Designing a minibinder against a DUF2442 domain-containing protein

The target is a DUF2442 domain-containing protein from Cytophagales.

Target sequence: MSTSQTSKKKFDPIDSMIFQEGLRIQKLFFDLDLDLMLVVLNNKKVLKESISKFRLLKGATLEQLEQYKISRTGVHWPALDEDLSLRGFLKTAMLSSVHQENVVA

Starting binder: QELEELFSPELLEEAAEEAEDFFDNFDPNKPVFKVLFLILLRELYGFKSPESGSPFARRMYRAVFGQ

Co-folded model of the target and the binder:
Amino acid sequence: MSTSQTSKKKFDPIDSMIFQEGLRIQKLFFDLDLDLMLVVLNNKKVLKESISKFRLLKGATLEQLEQYKISRTGVHWPALDEDLSLRGFLKTAMLSSVHQENVVA
Amino acid sequence: QELEELFSPELLEEAAEEAEDFFDNFDPNKPVFKVLFLILLRELYGFKSPESGSPFARRMYRAVFGQ
């Protein structure tokens, strides 16, 4: 009956990247005029997001946007009550690349 | 190796629809998930082939395609 679960989970490539390889958010940059958030990862890859995509970030000042805290799994803004996951940023990057592959002709 | 056949227009269109499920419940037996996986390896690790790339990227490739 009692199961002590320290065993391996089902293969999840995103969890492997984050927890095995140690992929994580290192820093964010913002440009309000371009509606742009840059998510810099610790391997120097840069992911892009629109600030206005996130209702609780939309309309925030640069000073408010810069008051973020990074965790292993994402980033949050305590004052704005927004919490975004690294998995979410990776999904956006993958979808952008899928669209580029799908542009044929 | 037939990786380019995974990048058919039909699978790429399906890939856009399936991305959320990929992130929630990866299944290496679904061809569309293999497409999404390769795209992610390329975007994040510069994966070019199973014979090159970082040790981590190659292990992940083999976990999905090798067995």

None of these binders has been made or tested; all structures and binding effects are computed predictions.

1. Q: If the starting binder gains p.Ala19Ile and p.Glu43Ile, does predicted binding suffer? A: No, it improves, and both mutations enter the running best. In the binder's first helix, Ala19 touches target Leu95, whereas Ile19 also reaches Lys91 and Met94. In its second helix, Ile43 trades glutamate's hydrogen bonds with target Lys45 and Ser97 for packing against Ala93 and Met94. Together they probably cover this greasy target helix better.

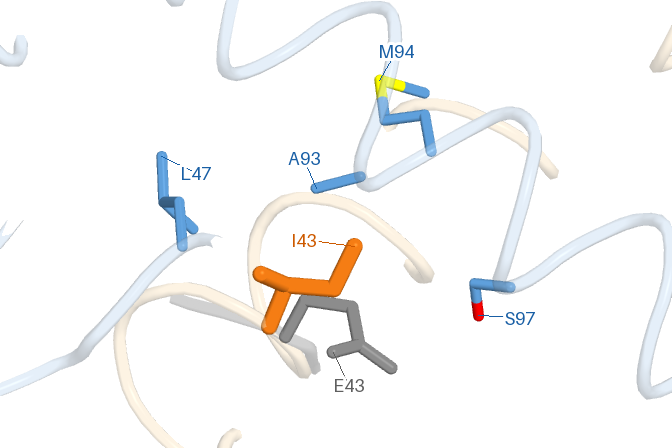
Binder p.Glu43Ile beside target Ala93, Met94 and Ser97, with the old side chain gray, the new one orange and target residues blue. Throughout, dashed lines are the polar contacts of just the one model drawn; the text goes by what most predictions agree on, which may be fewer bonds.

2. Q: Is binding preserved with p.Phe26Tyr and p.Arg42Leu? A: No, it is predicted to fall sharply, so the pair is set aside. Binder loop residue 26, now carrying a hydroxyl, keeps target Pro13 but exchanges Phe11 for Asp12. Binder Leu42 cannot form arginine's salt bridge with target Glu101, and neighbouring contacts loosen, including binder Asn25's hydrogen bond to target Lys10. Either mutation could be responsible.

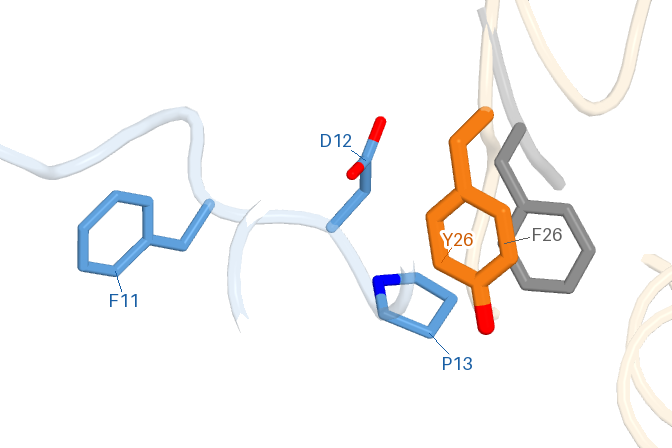
Binder p.Phe26Tyr with target Phe11, Asp12 and Pro13.

3. Q: How does binding fare with p.Ile39Phe and p.Leu44Ile? A: Predicted binding is impaired. Binder Phe39 rests on target Met94, Ser97 and Val98, and Ile44 keeps leucine's partners, target Met17, Leu23 and Leu90. However, binder Leu40 loses target Ile14, and the salt bridge to target Glu101 breaks. Added bulk or altered branching may unsettle the binder's second helix.

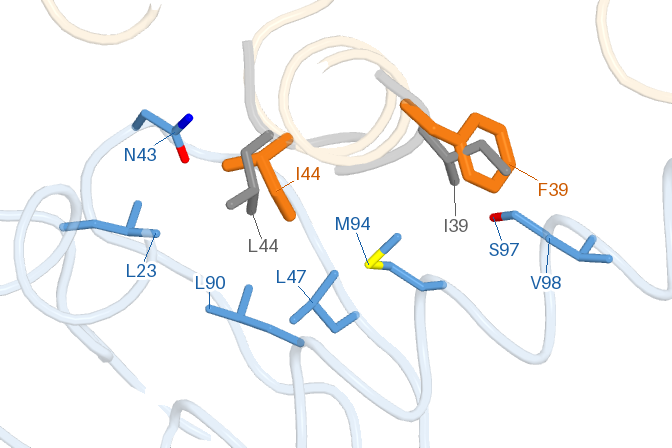
Binder p.Leu44Ile and p.Ile39Phe near target Leu23, Leu90, Met94 and Val98.

4. Q: Where does the variant with p.Leu44Glu and p.Arg59Tyr stand against the running best? A: Far behind in predicted binding, with no reliable placement on the target. Binder Arg59, in the third helix, only grazes target Gln20, while Leu44 occupies a hydrophobic pocket. Burying a charge there is the likelier cause.

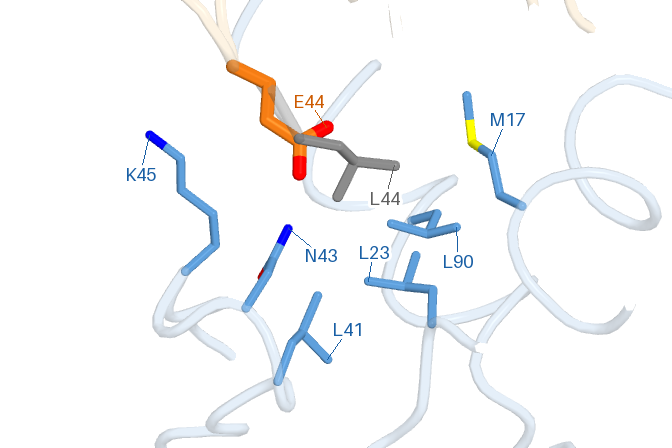
Binder p.Leu44Glu, laid onto the earlier pose, among target Met17, Leu23 and Leu90.

5. Q: Are p.Leu36Val and p.Ala63Gly a help, a hindrance or neither? A: A large hindrance to predicted binding. Binder Val36 still meets target Met94, but Gly63 hardly reaches target Phe11, and binder Ala15 and Phe22 lose target Val98 and Met94, respectively. Both new residues are smaller and less favourable in helices, which may weaken the binder's framework.

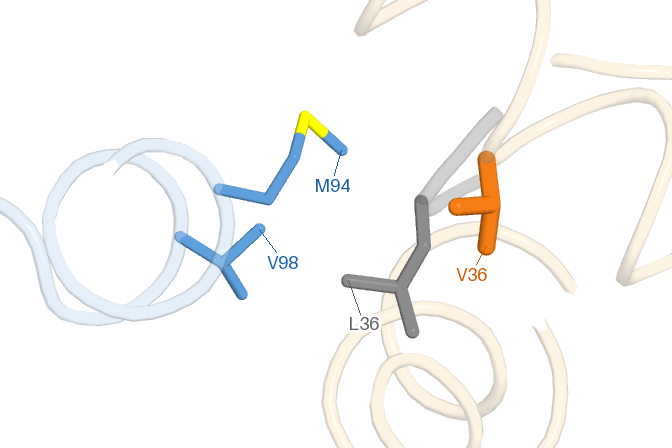
Binder p.Leu36Val with target Met94 and Val98.

6. Q: With p.Glu13Lys and p.Leu41Ala, does binding suffer? A: Yes, severely, the prediction says. Binder residue 13 just brushes target Asn102 with either charge. Binder Ala41 loses leucine's faint touch on target Met17, and binder Met60 also lets go of that methionine. These modest changes hardly explain the drop; Leu41 may support the binder's own fold.

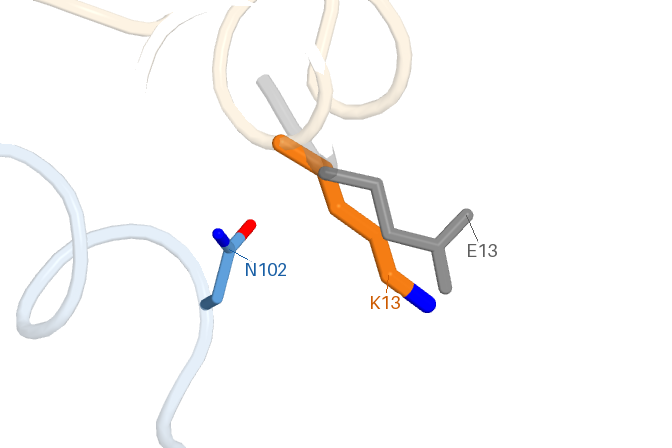
Binder p.Glu13Lys near target Asn102.

7. Q: Is binding preserved with p.Phe37Gly and p.Leu44Ala? A: No, predicted binding is reduced. Binder Gly37 has no ring to lay against target Pro13. Binder Ala44 keeps target Met17 and the backbone hydrogen bond with target Asn43 but falls short of Leu23 and Leu90. Both mutations remove hydrophobic packing, a plausible source of the loss.

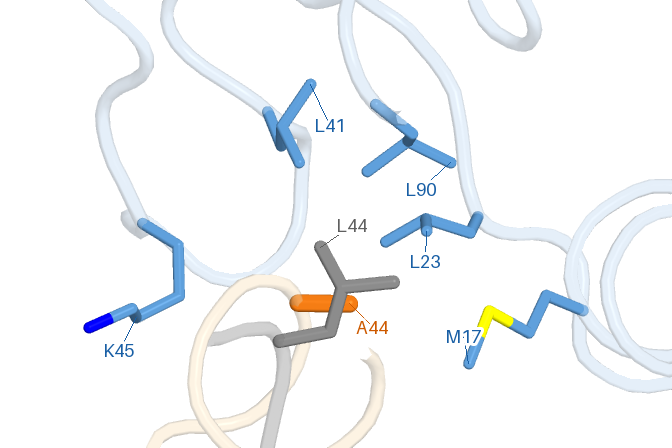
Binder p.Leu44Ala facing target Met17, Leu23 and Leu90.

8. Q: What is the binding outcome of p.Ala16Pro and p.Ala63Glu? A: Impaired binding is predicted. Binder Glu63 packs against target Phe11 as alanine does, while Pro16 keeps a light touch on target Leu95 but not Val98. Proline lacks the backbone hydrogen that a helix needs, so distortion of the first helix may explain why binder Phe23 loses its packing on target Arg87.

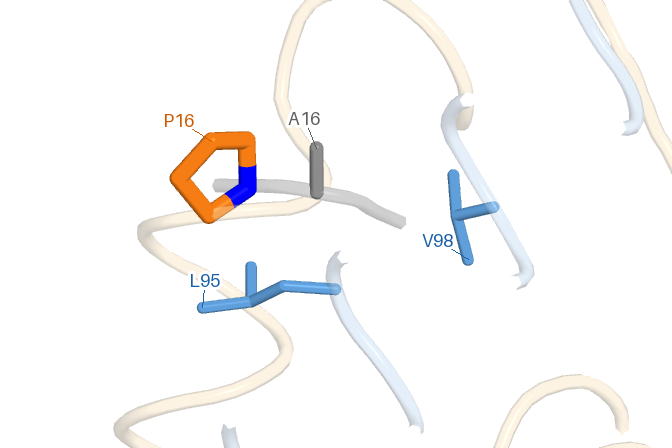
Binder p.Ala16Pro near target Leu95 and Val98.

9. Q: Where do p.Pro9Phe and p.Glu13Ala leave the design relative to the running best? A: About level in predicted binding, and neither is kept. Binder residue 9 has no lasting target contact in either form, and residue 13 still skims target Asn102. Both lie at the interface's fringe, where side chains probably matter less.

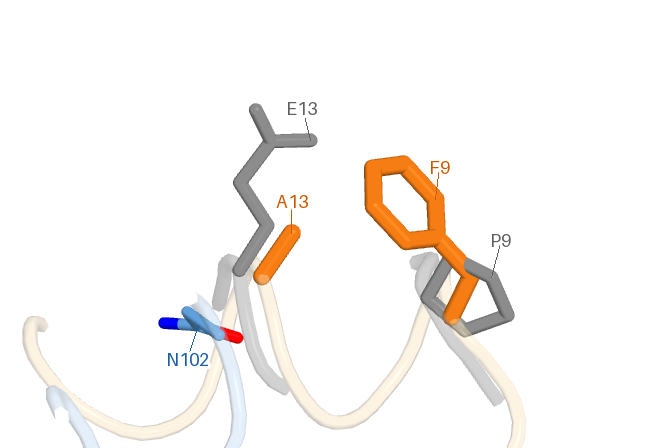
Binder p.Glu13Ala and p.Pro9Phe, with target Asn102.

10. Q: What is the verdict on p.Glu20Asp and p.Phe23Leu? A: A predicted help, and both join the running best. The shorter binder Asp20 retains the salt bridge with target Lys91. Binder Leu23 keeps packing on Lys91 and a backbone hydrogen bond with target Arg87, but gives up the ring's contacts with target Ile14, Leu90 and Met94. Lost packing does not explain a gain; perhaps the smaller residues let the helix sit more comfortably.

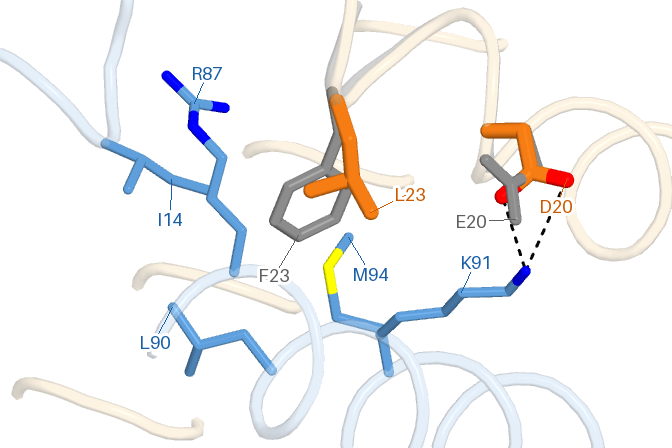
Binder p.Phe23Leu and p.Glu20Asp near target Ile14, Arg87, Lys91 and Met94.

11. Q: If p.Pro9Arg, p.Glu18Asn, p.Lys34Arg and p.Ala63Glu are made together, does binding suffer? A: No, it is predicted to improve, and all four are carried forward. Binder Arg9, Asn18 and Arg34 make no stable target contact. Binder Glu63 rests on target Phe11, which alanine only grazes in the preceding design, and binder Leu3 gains target Ser97. Yet Glu63 also appears in step 8, so it cannot simply take the credit. The salt bridge to target Glu101 disappears, suggesting it is dispensable.

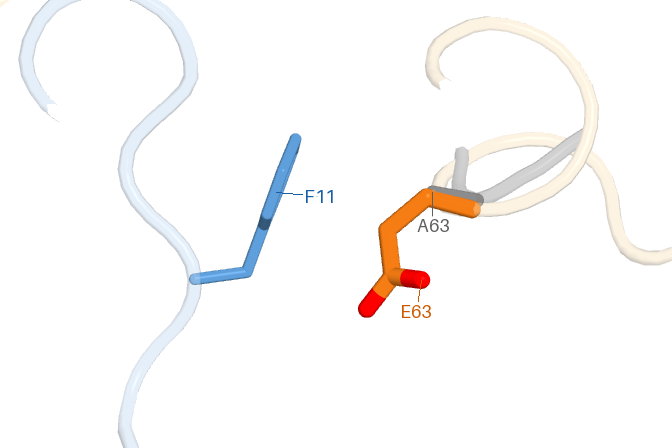
Binder p.Ala63Glu beside target Phe11.

12. Q: Does binding survive p.Ile19Gln and p.Gly46Trp? A: It is predicted to drop steeply, and the complex becomes uncertain. Glutamine puts a polar group where binder Ile19 covers target Lys91, Met94 and Leu95. Tryptophan replaces a flexible binder loop glycine close to target Lys45. Poorer hydrophobic packing, crowding or both could be to blame.

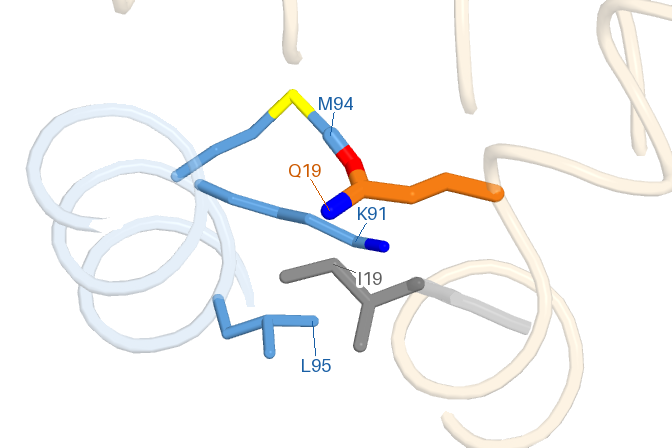
Binder p.Ile19Gln with target Lys91, Met94 and Leu95.

13. Q: How does binding respond to p.Leu12Glu, p.Leu23Lys, p.Leu40Lys and p.Leu44Ala? A: Predicted binding is badly impaired, with no dependable bound arrangement. Binder Leu12 only skims target Val98, but Leu40 nestles among target Ile14, Met17, Leu90 and Met94, a poor home for a charge. Binder Lys23 would face the like-charged target Arg87 and Lys91, and Ala44 would underfill its pocket. Their separate costs are unknown.

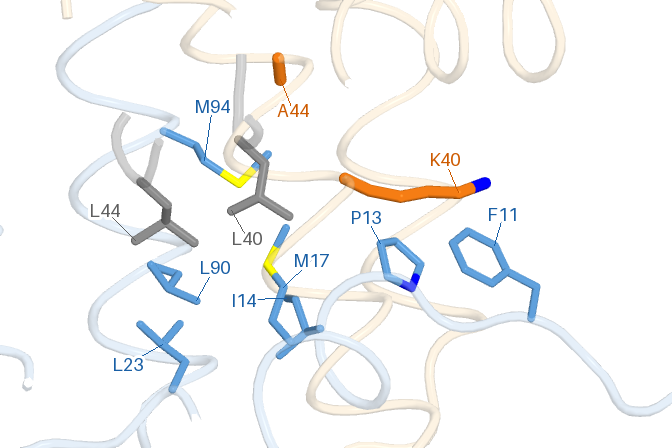
Binder p.Leu44Ala and p.Leu40Lys, laid onto the earlier pose, near target Ile14, Met17, Leu90 and Met94.

14. Q: Where does the variant with p.Leu23Ala and p.Ile43Val stand? A: Far behind the running best in predicted binding. Binder Ala23 retains target Arg87 and Lys91, while Val43 keeps target Ala93 but loses Met94. Binder Leu40 also loses target Ile14, and binder Asn25 its hydrogen bond to target Lys10. Shortening both side chains may loosen the central packing.

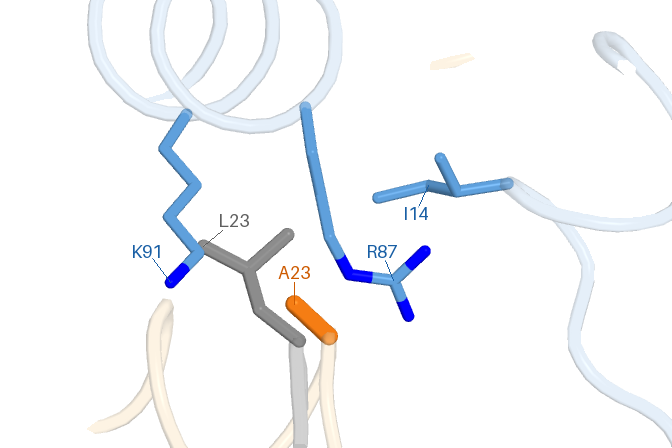
Binder p.Leu23Ala with target Ile14, Arg87 and Lys91.

15. Q: Do p.Phe22Val and p.Leu44Met help, hinder or do neither? A: They hinder predicted binding. The longer binder Met44 keeps leucine's contacts and adds target Leu41 and Lys45. However, binder Val22 cannot reach target Met94 as phenylalanine does, and binder Ile19 slips off it too. Uncovering Met94 may outweigh any gain in the pocket.

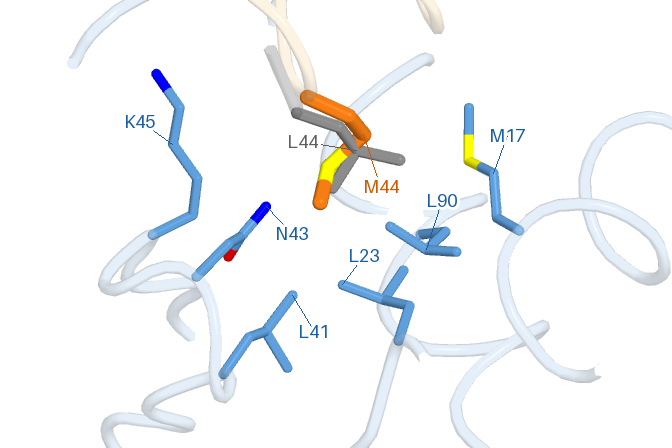
Binder p.Leu44Met among target Met17, Leu23, Leu41, Lys45 and Leu90.

16. Q: If p.Ile43Val and p.Tyr45Phe are made, does binding suffer? A: Yes, predicted binding declines. Binder Val43 this time holds both target Ala93 and Met94 and adds a backbone hydrogen bond with target Lys45. Binder Phe45, lacking tyrosine's hydroxyl, only brushes target Met17. That weaker contact may contribute, though valine is also part of the decline in step 14.

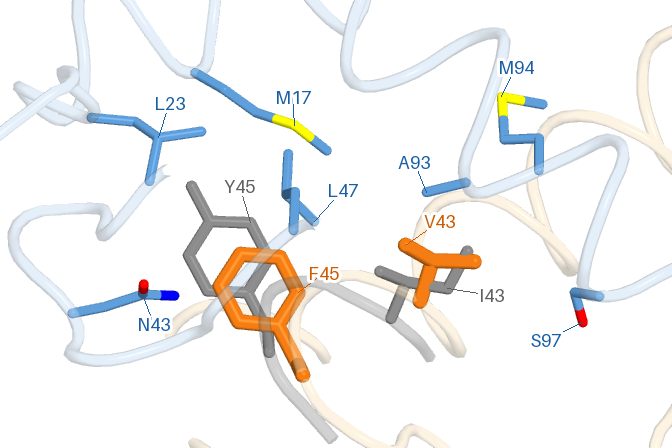
Binder p.Ile43Val and p.Tyr45Phe near target Met17, Asn43, Ala93 and Met94.

17. Q: Is binding preserved with p.Leu12Trp, p.Phe22Met, p.Ile43Glu and p.Phe56Tyr? A: No, it is predicted to be greatly reduced, with no trustworthy binding position. On the binder, Glu43 returns a charge beside target Ala93 and Met94, Met22 removes a ring from Met94, Trp12 adds bulk near target Val98, and Tyr56 adds a hydroxyl near target Met17 and Glu21. The starting binder docks with Glu43, so that mutation alone is an unlikely explanation.

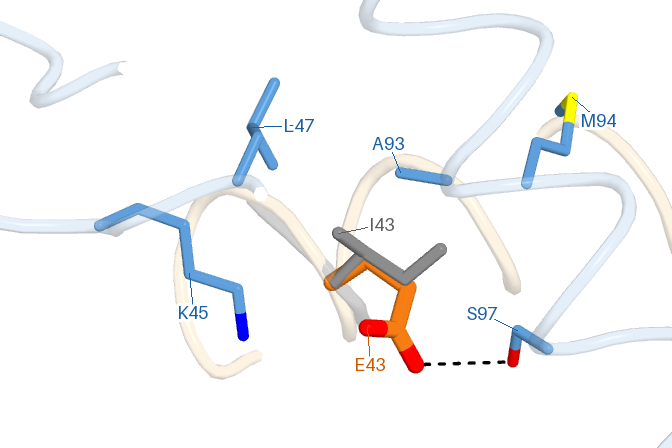
Binder p.Ile43Glu near target Lys45, Ala93, Met94 and Ser97.

18. Q: What happens to binding with p.Leu23Pro and p.Tyr45Phe? A: It is predicted to be heavily impaired, and the binder cannot be placed with confidence. Binder Pro23 may distort the helix where it hydrogen-bonds with target Arg87, while Phe45 alters a contact with target Met17. Phe45 still permits docking in step 16, making proline the stronger suspect.

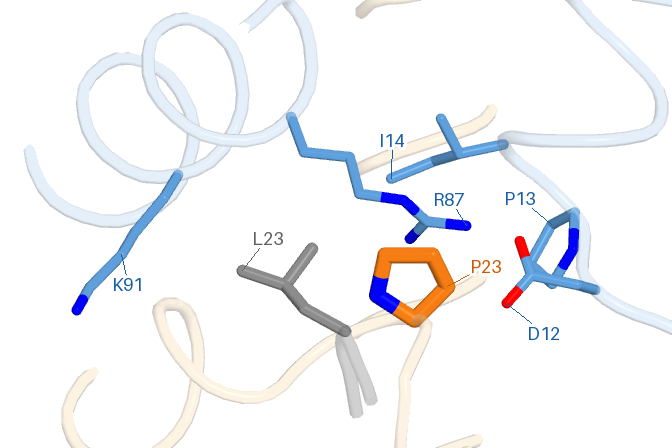
Binder p.Leu23Pro, laid onto the earlier pose, near target Ile14, Arg87 and Lys91.

The best design overall combines the mutations of steps 1, 10 and 11. It is predicted to bind far better than the starting binder, with a confidently modelled interface.

Final binder: QELEELFSRELLEEAAENIDDFLDNFDPNKPVFRVLFLILLRILYGFKSPESGSPFARRMYREVFGQ

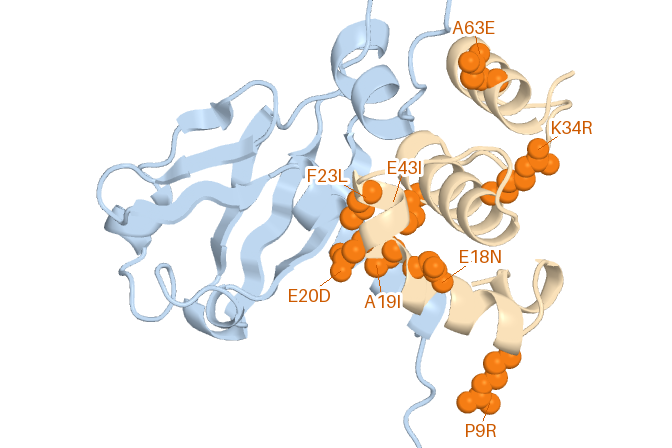
The final complex, with the target pale blue, the binder pale orange and side chains that differ from the start as orange spheres.

Because every step changes several residues, preferences at single positions remain inferences. The predictions favour hydrophobic cover for target Met94 and its neighbours, supplied by binder Ile19, Phe22, Leu36, Ile39 and Ile43. They favour leucines at binder positions 40 and 44, against the patch around target Met17 and Leu90, with aromatic Tyr45 and Phe56 alongside. Target Phe11 and Pro13 take packing from binder Phe26, Phe37, Met60 and Val64.

At the edge, the predictions favour an acid at binder position 20 for target Lys91, a medium-sized leucine at 23, and Asn25 to hydrogen-bond with target Lys10. They disfavour charges in the hydrophobic centre, trimming its side chains to alanine or valine, and introducing proline or glycine into the binder's helices.